# Tuning a minibinder against an inorganic diphosphatase

The starting design is an 88-residue minibinder that rests mainly its third and fourth helices against an inorganic diphosphatase from Thermomicrobia. All structures and outcomes here are computed predictions, plausible but never measured.

Target: MMIIDAVIEDPKGATCRHYLDRRTGEWHAVPYPFTVDPWPANYGFLPGTHNPADDDELDVIVLAREPLATGTQLPVRPVALLRLADGDHKILAVAAGDPVYGGIAALDDVPAADLIAIEQWFPEKGRFLGWEDAARAEALITRAGAEDQARAGDTALP

Starting design: MSSKKNKDVRKGRPPSPEALELMDEILEKYKEKSGDEEKAEKVKEAFDNGNWEDAIDVIFELLEAVKEKGLHEELKDELKELWFLIVY

Backbone model:
């Protein structure tokens, strides 16, 4: 089963968006300009990946018992692929070794309440289209890792 | 992430086609109801040519203009959808 590093941007329960300024290494918080329900999971990205769809790292939703602080890097196990109407699909993963989620290896074992909370959180334009299994998530991660390595070989030379 | 040069922190992904289309819809409604074509044109140019971080700033600028014109209740749901398309 695949284990990969994730970096957390928004902890479970967050009511603002966090992002990393890659030039400075500093984290920034951007308040939501609207009232939104707290984020029901941990949100972040998979370093060492490139998604050609948005020219950025793959996004990941991480299930863990506790909120994971902004900037936390941890091992995660991909368990599903979240498909969204805007085409910016997200990896669903569990924190490896987590006392509640660490034993989950497949979409069918993810608690239904967590899946429902995640899919209902997105507005109409990014609306939920369905979950795909861990094999689909792993295939996307593998392709995105290969894309990142190819780009690093082409663009990292000064 | 390009990593082509480390000097231009403003380089990032442009808004998605879905986000560009939604912004156009919002700006048409804003122009129709406020008459403020100049603001709408400036916002559109900035949004079409900006990166991810610029898009955040542009959305906040548009939100303030929408509030100043008394249009917040009318446009807030579409602006919320646009925000989510940009930041998630």

Binder helix 3 lies across target Tyr19, Val30 and Pro33. Helix 4 sets Trp83 against target Tyr32 to Phe34, and Phe84 against target Val36, Trp121 and Pro123. The binder's last residue, Tyr88, nestles among target Arg17, Tyr32, Tyr43 and Trp121, while its N-terminal loop reaches target Arg23 and Asp54. Each round mutates the current lead, initially this design, and is compared with it.

## Round 1

How does p.Val9Met/p.Arg13Thr look for binding?

Result: Unremarkable, with predicted binding about the same. Met9 touches target Arg23 as valine did, and position 13 trades contact with target Asp54 for a hydrogen bond to Asp55. The binder shifts without benefit, and neither mutation is kept.

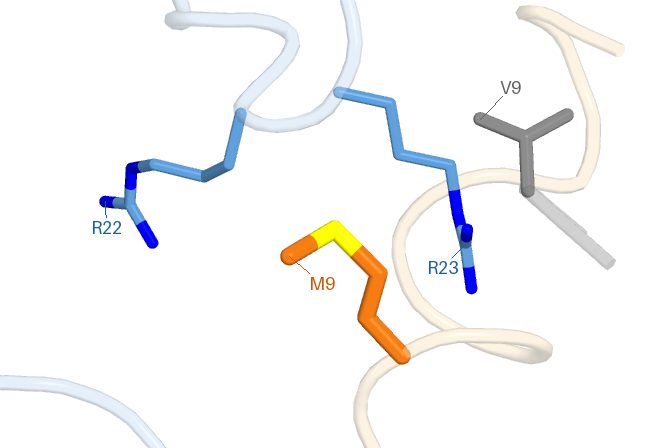
The p.Val9Met site by target Arg22 and Arg23, with the old binder overlaid on the new pose (old side chain gray, new orange, target blue). These views use one predicted model apiece and draw its polar contacts as dashes; the text follows the consensus of the predictions, so the two can differ.

## Round 2

Is binding to the target enhanced by the p.Arg13Asn/p.Phe84Glu variant?

Result: No, predicted binding is diminished, and the pair is dropped. The variant cannot be placed reliably, so its contacts are unknown. A carboxylate probably suits target Val36, Trp121 and Pro123 less than Phe84's ring does, though removing Arg13 from beside target Asp54 may contribute.

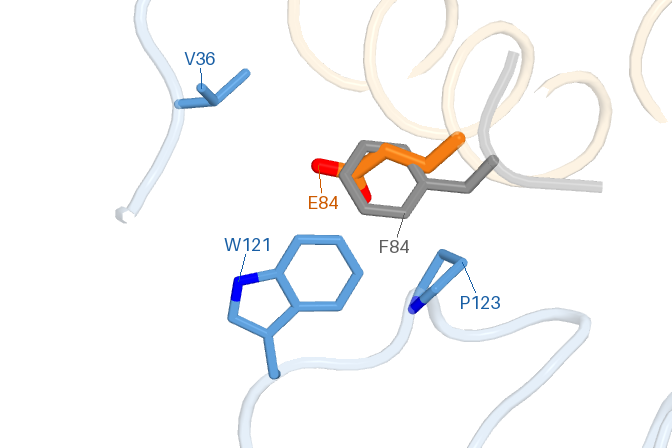
The p.Phe84Glu site with target Val36, Trp121 and Pro123.

## Round 3

Is binding gained or reduced with p.Lys80Val?

Result: Neither; modelled binding hardly moves. Valine leans on target Phe34 as lysine did, suggesting that either hydrocarbon surface serves. Binder Arg10 gains a salt bridge to target Glu9 but also nears the positive Arg17. Lys80 stays.

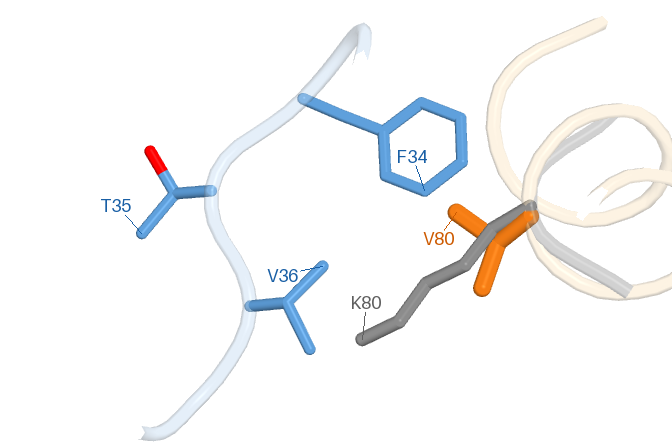
The p.Lys80Val site with target Phe34, Thr35 and Val36.

## Round 4

What does p.Tyr88Trp do to binding?

Result: Nothing notable; predicted binding holds steady. Tryptophan preserves the packing against target Arg17, Tyr43 and Trp121 and the hydrogen bond to Tyr32, reaching Trp39 but losing a backbone hydrogen bond to Tyr43. Another polar aromatic seems acceptable here, but Tyr88 stays.

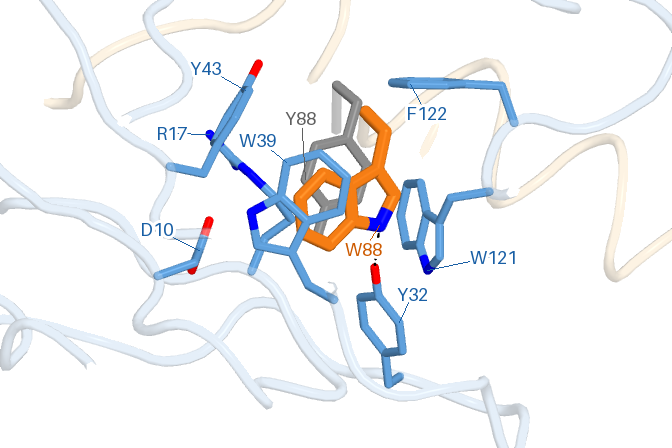
The p.Tyr88Trp site among target Arg17, Tyr32, Trp39, Tyr43 and Trp121.

## Round 5

How does p.Glu53Leu look for binding?

Result: Very promising: predicted binding improves greatly. Both side chains lie against target Tyr19, but leucine offers the ring a nonpolar surface and probably avoids the cost of stripping water from a carboxylate. The binder's loop also engages: Val9 reaches target Tyr19, and Asp8 forms a backbone hydrogen bond with target Arg22 and a salt bridge with Arg23. This becomes the current lead.

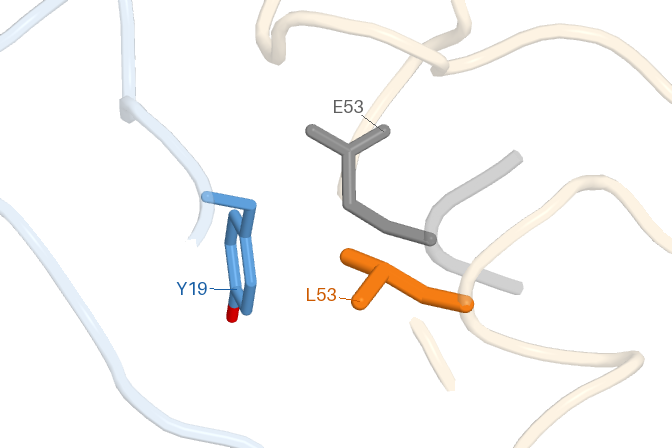
The p.Glu53Leu site with target Tyr19.

## Round 6

Is binding enhanced by the p.Lys4Tyr variant?

Result: No, it is essentially unaltered in the prediction. Lys4, in the loop, pairs with target Asp21 but sits near the positive Arg23; tyrosine simply rests against that arginine. Losing both attraction and repulsion may cancel out. Lys4 is retained.

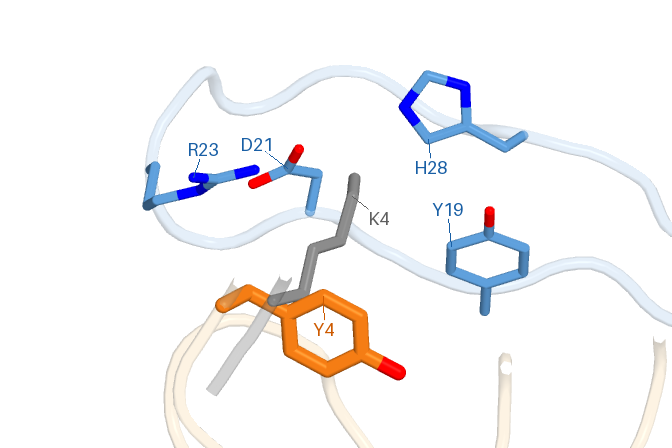
The p.Lys4Tyr site with target Tyr19, Asp21, Arg23 and His28.

## Round 7

Is binding gained or reduced with p.Val87Asp/p.Tyr88Val?

Result: Sharply reduced, as modelled. Asp87 forms a salt bridge with target Arg17 but loses Val87's backbone hydrogen bond to it. Val88 gives up tyrosine's hydrogen bonds to target Asp10 and Tyr32 and its packing against Arg17 and Tyr43. An underfilled aromatic pocket is a likely cause, though the mutations cannot be judged separately. Both are discarded.

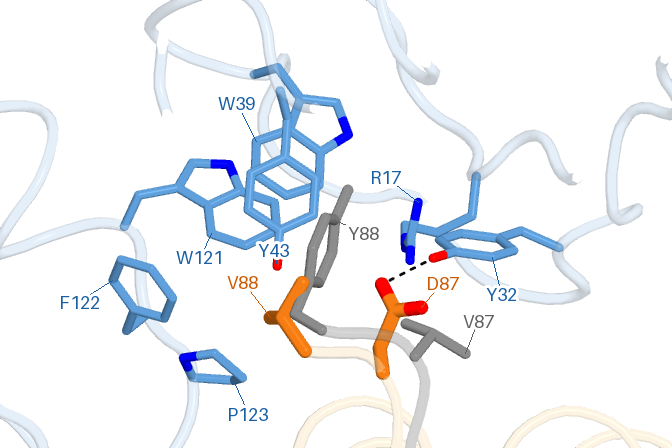
The p.Val87Asp/p.Tyr88Val sites with target Arg17, Tyr32, Trp39, Tyr43 and Trp121.

## Round 8

What does p.Glu18Met do to binding?

Result: It strengthens predicted binding. Glu18, on helix 1, lies against target Asp86, acid beside acid. Methionine keeps that contact and adds target Ala85, plausibly replacing repulsion with nonpolar packing. Binder Lys80 also gains a hydrogen bond to the backbone of target Thr35. Met18 joins the current lead.

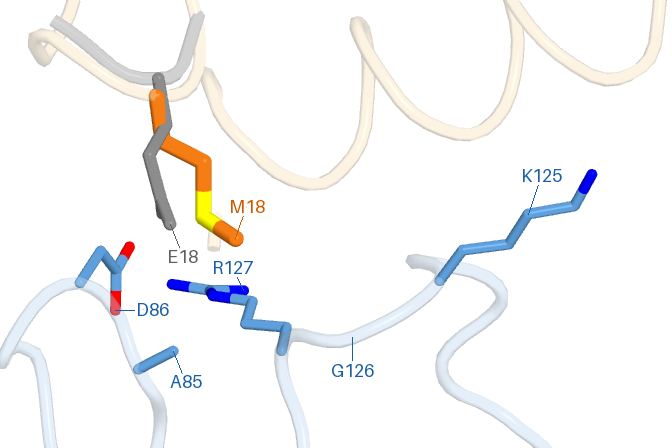
The p.Glu18Met site with target Ala85, Asp86 and Arg127.

## Round 9

How does p.Leu53Phe/p.Phe84Asp look for binding?

Result: Poor; computed binding deteriorates badly. Phe53 still meets target Tyr19, but Asp84 abandons the packing against target Val36, Trp121 and Pro123 and brings a negative charge near Glu124. Position 84 is the likelier culprit, echoing round 2, although neither round isolates it. The current lead stands.

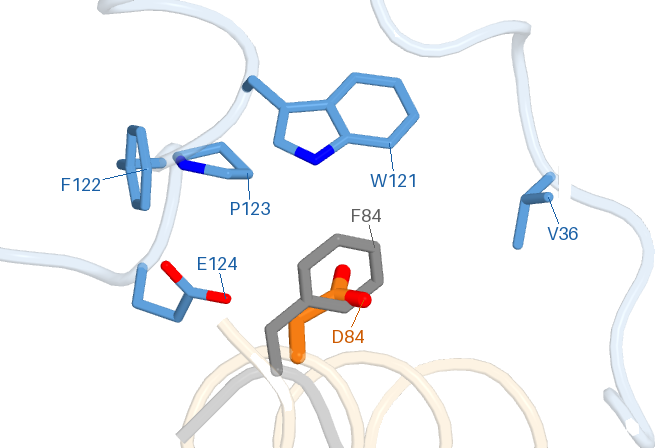
The p.Phe84Asp site with target Val36, Trp121, Pro123 and Glu124.

## Round 10

Is binding enhanced by the p.Asp8Trp/p.Tyr88Arg variant?

Result: No, it is predicted to be greatly diminished. Trp8 loses aspartate's hold on target Arg22 and Arg23. Arg88 still touches target Trp121 but lacks tyrosine's hydrogen bonds to Asp10 and Tyr32, and the binder changes position. Either loss could matter, and neither mutation goes forward.

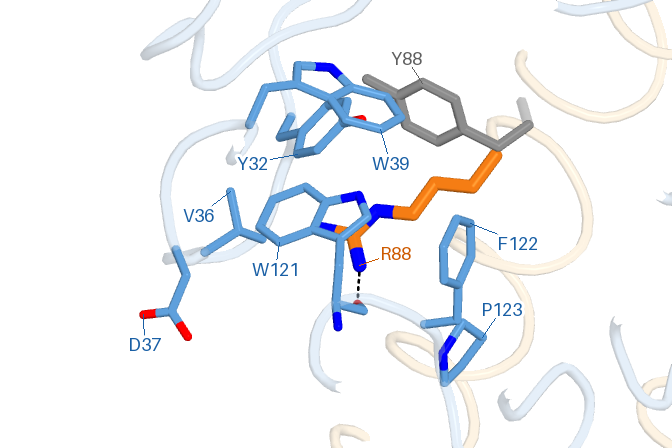
The p.Tyr88Arg site with target Tyr32, Trp121 and Phe122.

## Round 11

Is binding gained or reduced with p.Lys5Asn/p.Trp52Met?

Result: Gained, according to the prediction. Asn5 hydrogen-bonds to target Asp55, giving up lysine's salt bridge to Asp56, while Met52 replaces tryptophan against target Tyr19. Binder Lys7 gains a backbone hydrogen bond to target Arg22, and binder Arg10 settles against target Leu20. The loop may be better seated, but neither mutation can be credited alone. Both enter the current lead.

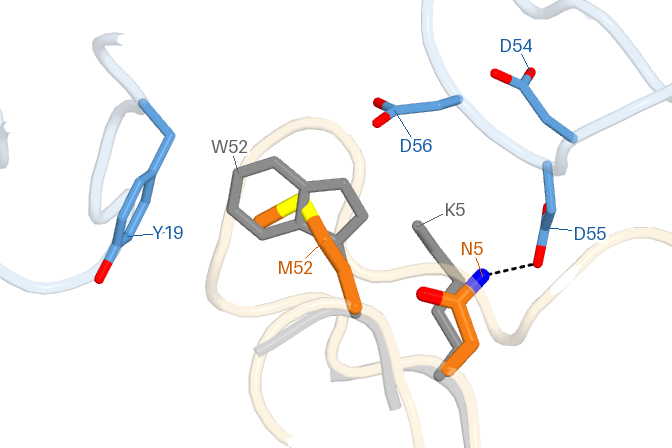
The p.Lys5Asn/p.Trp52Met sites with target Tyr19, Asp54, Asp55 and Asp56.

## Round 12

What does p.Ile56Thr do to binding?

Result: It weakens modelled binding. Ile56, on helix 3, presses against target Val30, whereas the smaller, more polar threonine only grazes it. The lost hydrophobic contact probably explains the decline, so Ile56 stays.

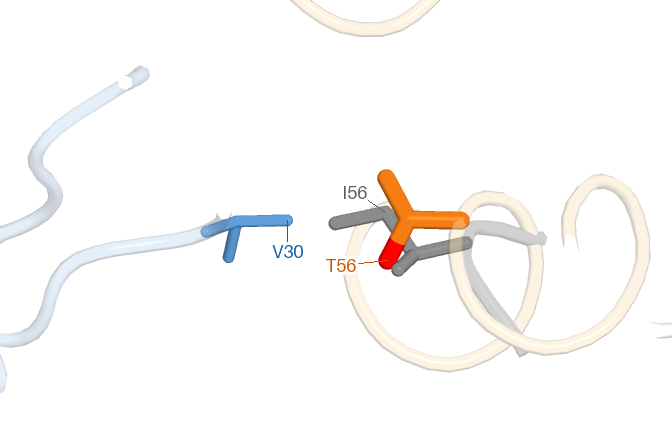
The p.Ile56Thr site with target Val30.

## Round 13

How does p.Arg10Asn look for binding?

Result: Poor; predicted binding deteriorates. Arg10 forms salt bridges with target Glu9, Glu57 and Asp59 and pairs its backbone with Leu20. Short, neutral asparagine merely brushes target Leu20 and Arg22, and binder Lys7 and Asp8 lose their backbone hydrogen bonds to that arginine. Arg10 appears to anchor the loop and is retained.

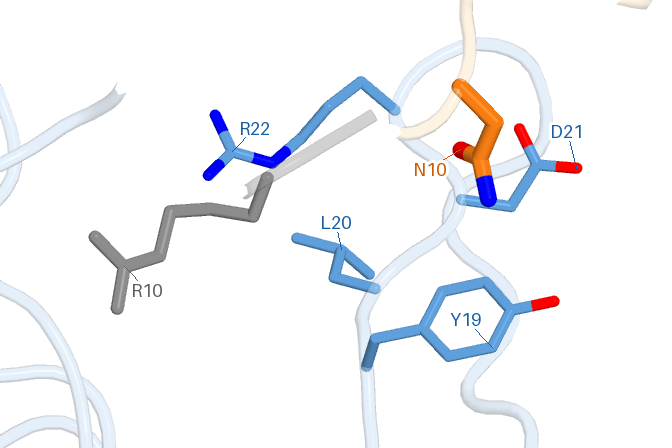
The p.Arg10Asn site by target Tyr19 to Arg22, with the old binder overlaid on the new pose.

## Round 14

Is binding enhanced by the p.Gly12Arg variant?

Result: No, computed binding is diminished. Glycine skims target Asp56, and arginine only skims Asp54 and Asp55, forming no salt bridge. Binder Lys7 meanwhile loses its bonds to target Arg22 and Asp55. The loop may need glycine's backbone freedom, though the contacts at position 12 do not settle this. Gly12 stays.

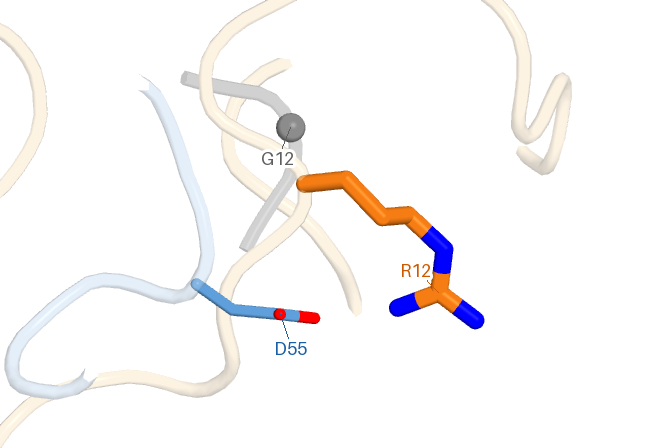
The p.Gly12Arg site with target Asp55.

## Round 15

Is binding gained or reduced with p.Arg10Lys?

Result: Reduced, as modelled. Lysine keeps the charge yet makes no lasting target contact, and neighboring loop bonds disappear as in round 13. Arginine's broad guanidinium group probably bridges target Glu9, Glu57 and Asp59 in a way that an amine cannot. The mutation is dropped.

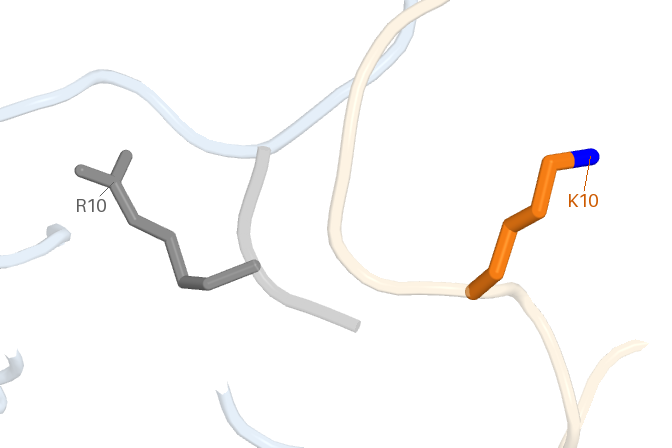
The p.Arg10Lys site, with the old binder overlaid on the new pose and no target residue near enough to draw.

## Round 16

What does p.Lys80Ile do to binding?

Result: Nothing notable; expected binding holds steady. Isoleucine keeps contact with target Phe34 and adds Val36 and Pro123, but cannot make lysine's hydrogen bond to the Thr35 backbone. The exchange seems even, and Lys80 remains.

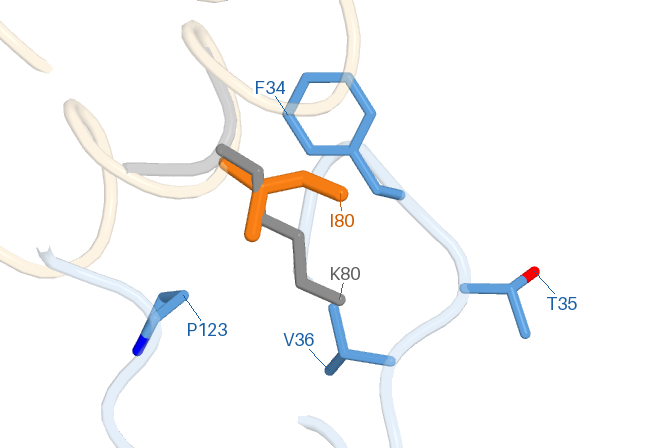
The p.Lys80Ile site with target Phe34, Thr35, Val36 and Pro123.

## Round 17

How does p.Lys7His look for binding?

Result: Unremarkable, with predicted binding essentially unchanged. Histidine preserves the backbone hydrogen bond to target Arg22 and replaces the salt bridge to Asp55 with a hydrogen bond, so a polar partner apparently suffices. The mutation is not adopted.

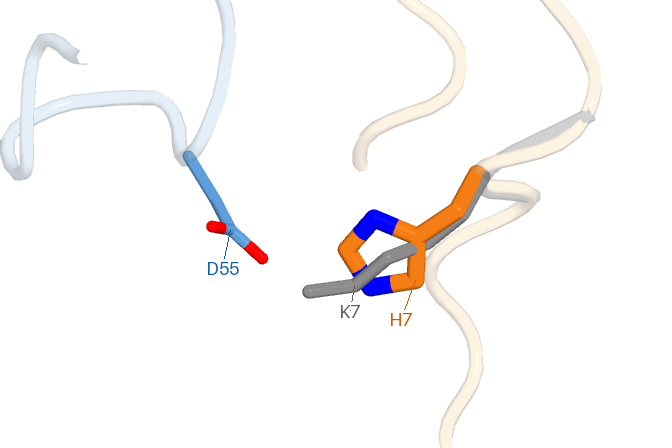
The p.Lys7His site with target Asp55.

## The final design

The best design is the lead from round 11, carrying p.Lys5Asn/p.Glu18Met/p.Trp52Met/p.Glu53Leu. It is predicted to bind far better than the start, with a confidently modelled interface.

Final design: MSSKNNKDVRKGRPPSPMALELMDEILEKYKEKSGDEEKAEKVKEAFDNGNMLDAIDVIFELLEAVKEKGLHEELKDELKELWFLIVY

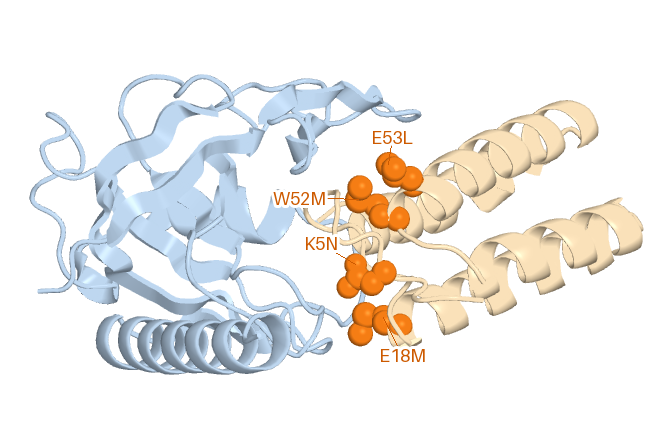
The whole final complex, with the target pale blue, the binder pale orange and side chains that differ from the start as orange spheres.

## What this target wants

The predictions favor nonpolar side chains along binder helix 3: leucine at 53 against target Tyr19, the largest single gain, and isoleucine at 56 against target Val30. Beside target Ala85 and Asp86, they prefer methionine to glutamate at binder position 18. Binder Met52 and Asn5 are supported only as a pair.

At the binder's C-terminal end, they favor phenylalanine at 84 and tyrosine or tryptophan at 88, both against target Trp121. Binder Trp83 is well packed but untested. In the N-terminal loop, they favor arginine specifically at 10, facing the target's acidic cluster, glycine at 12 and possibly aspartate at 8. Binder positions 4, 7 and 80 tolerate the substitutions tried.

The predictions argue against a small polar residue at 56 and against assuming that any positive charge will suit the target's acidic patch. Acids at 84 and nonaromatic residues at 88 also look best avoided, although that evidence comes only from paired mutations.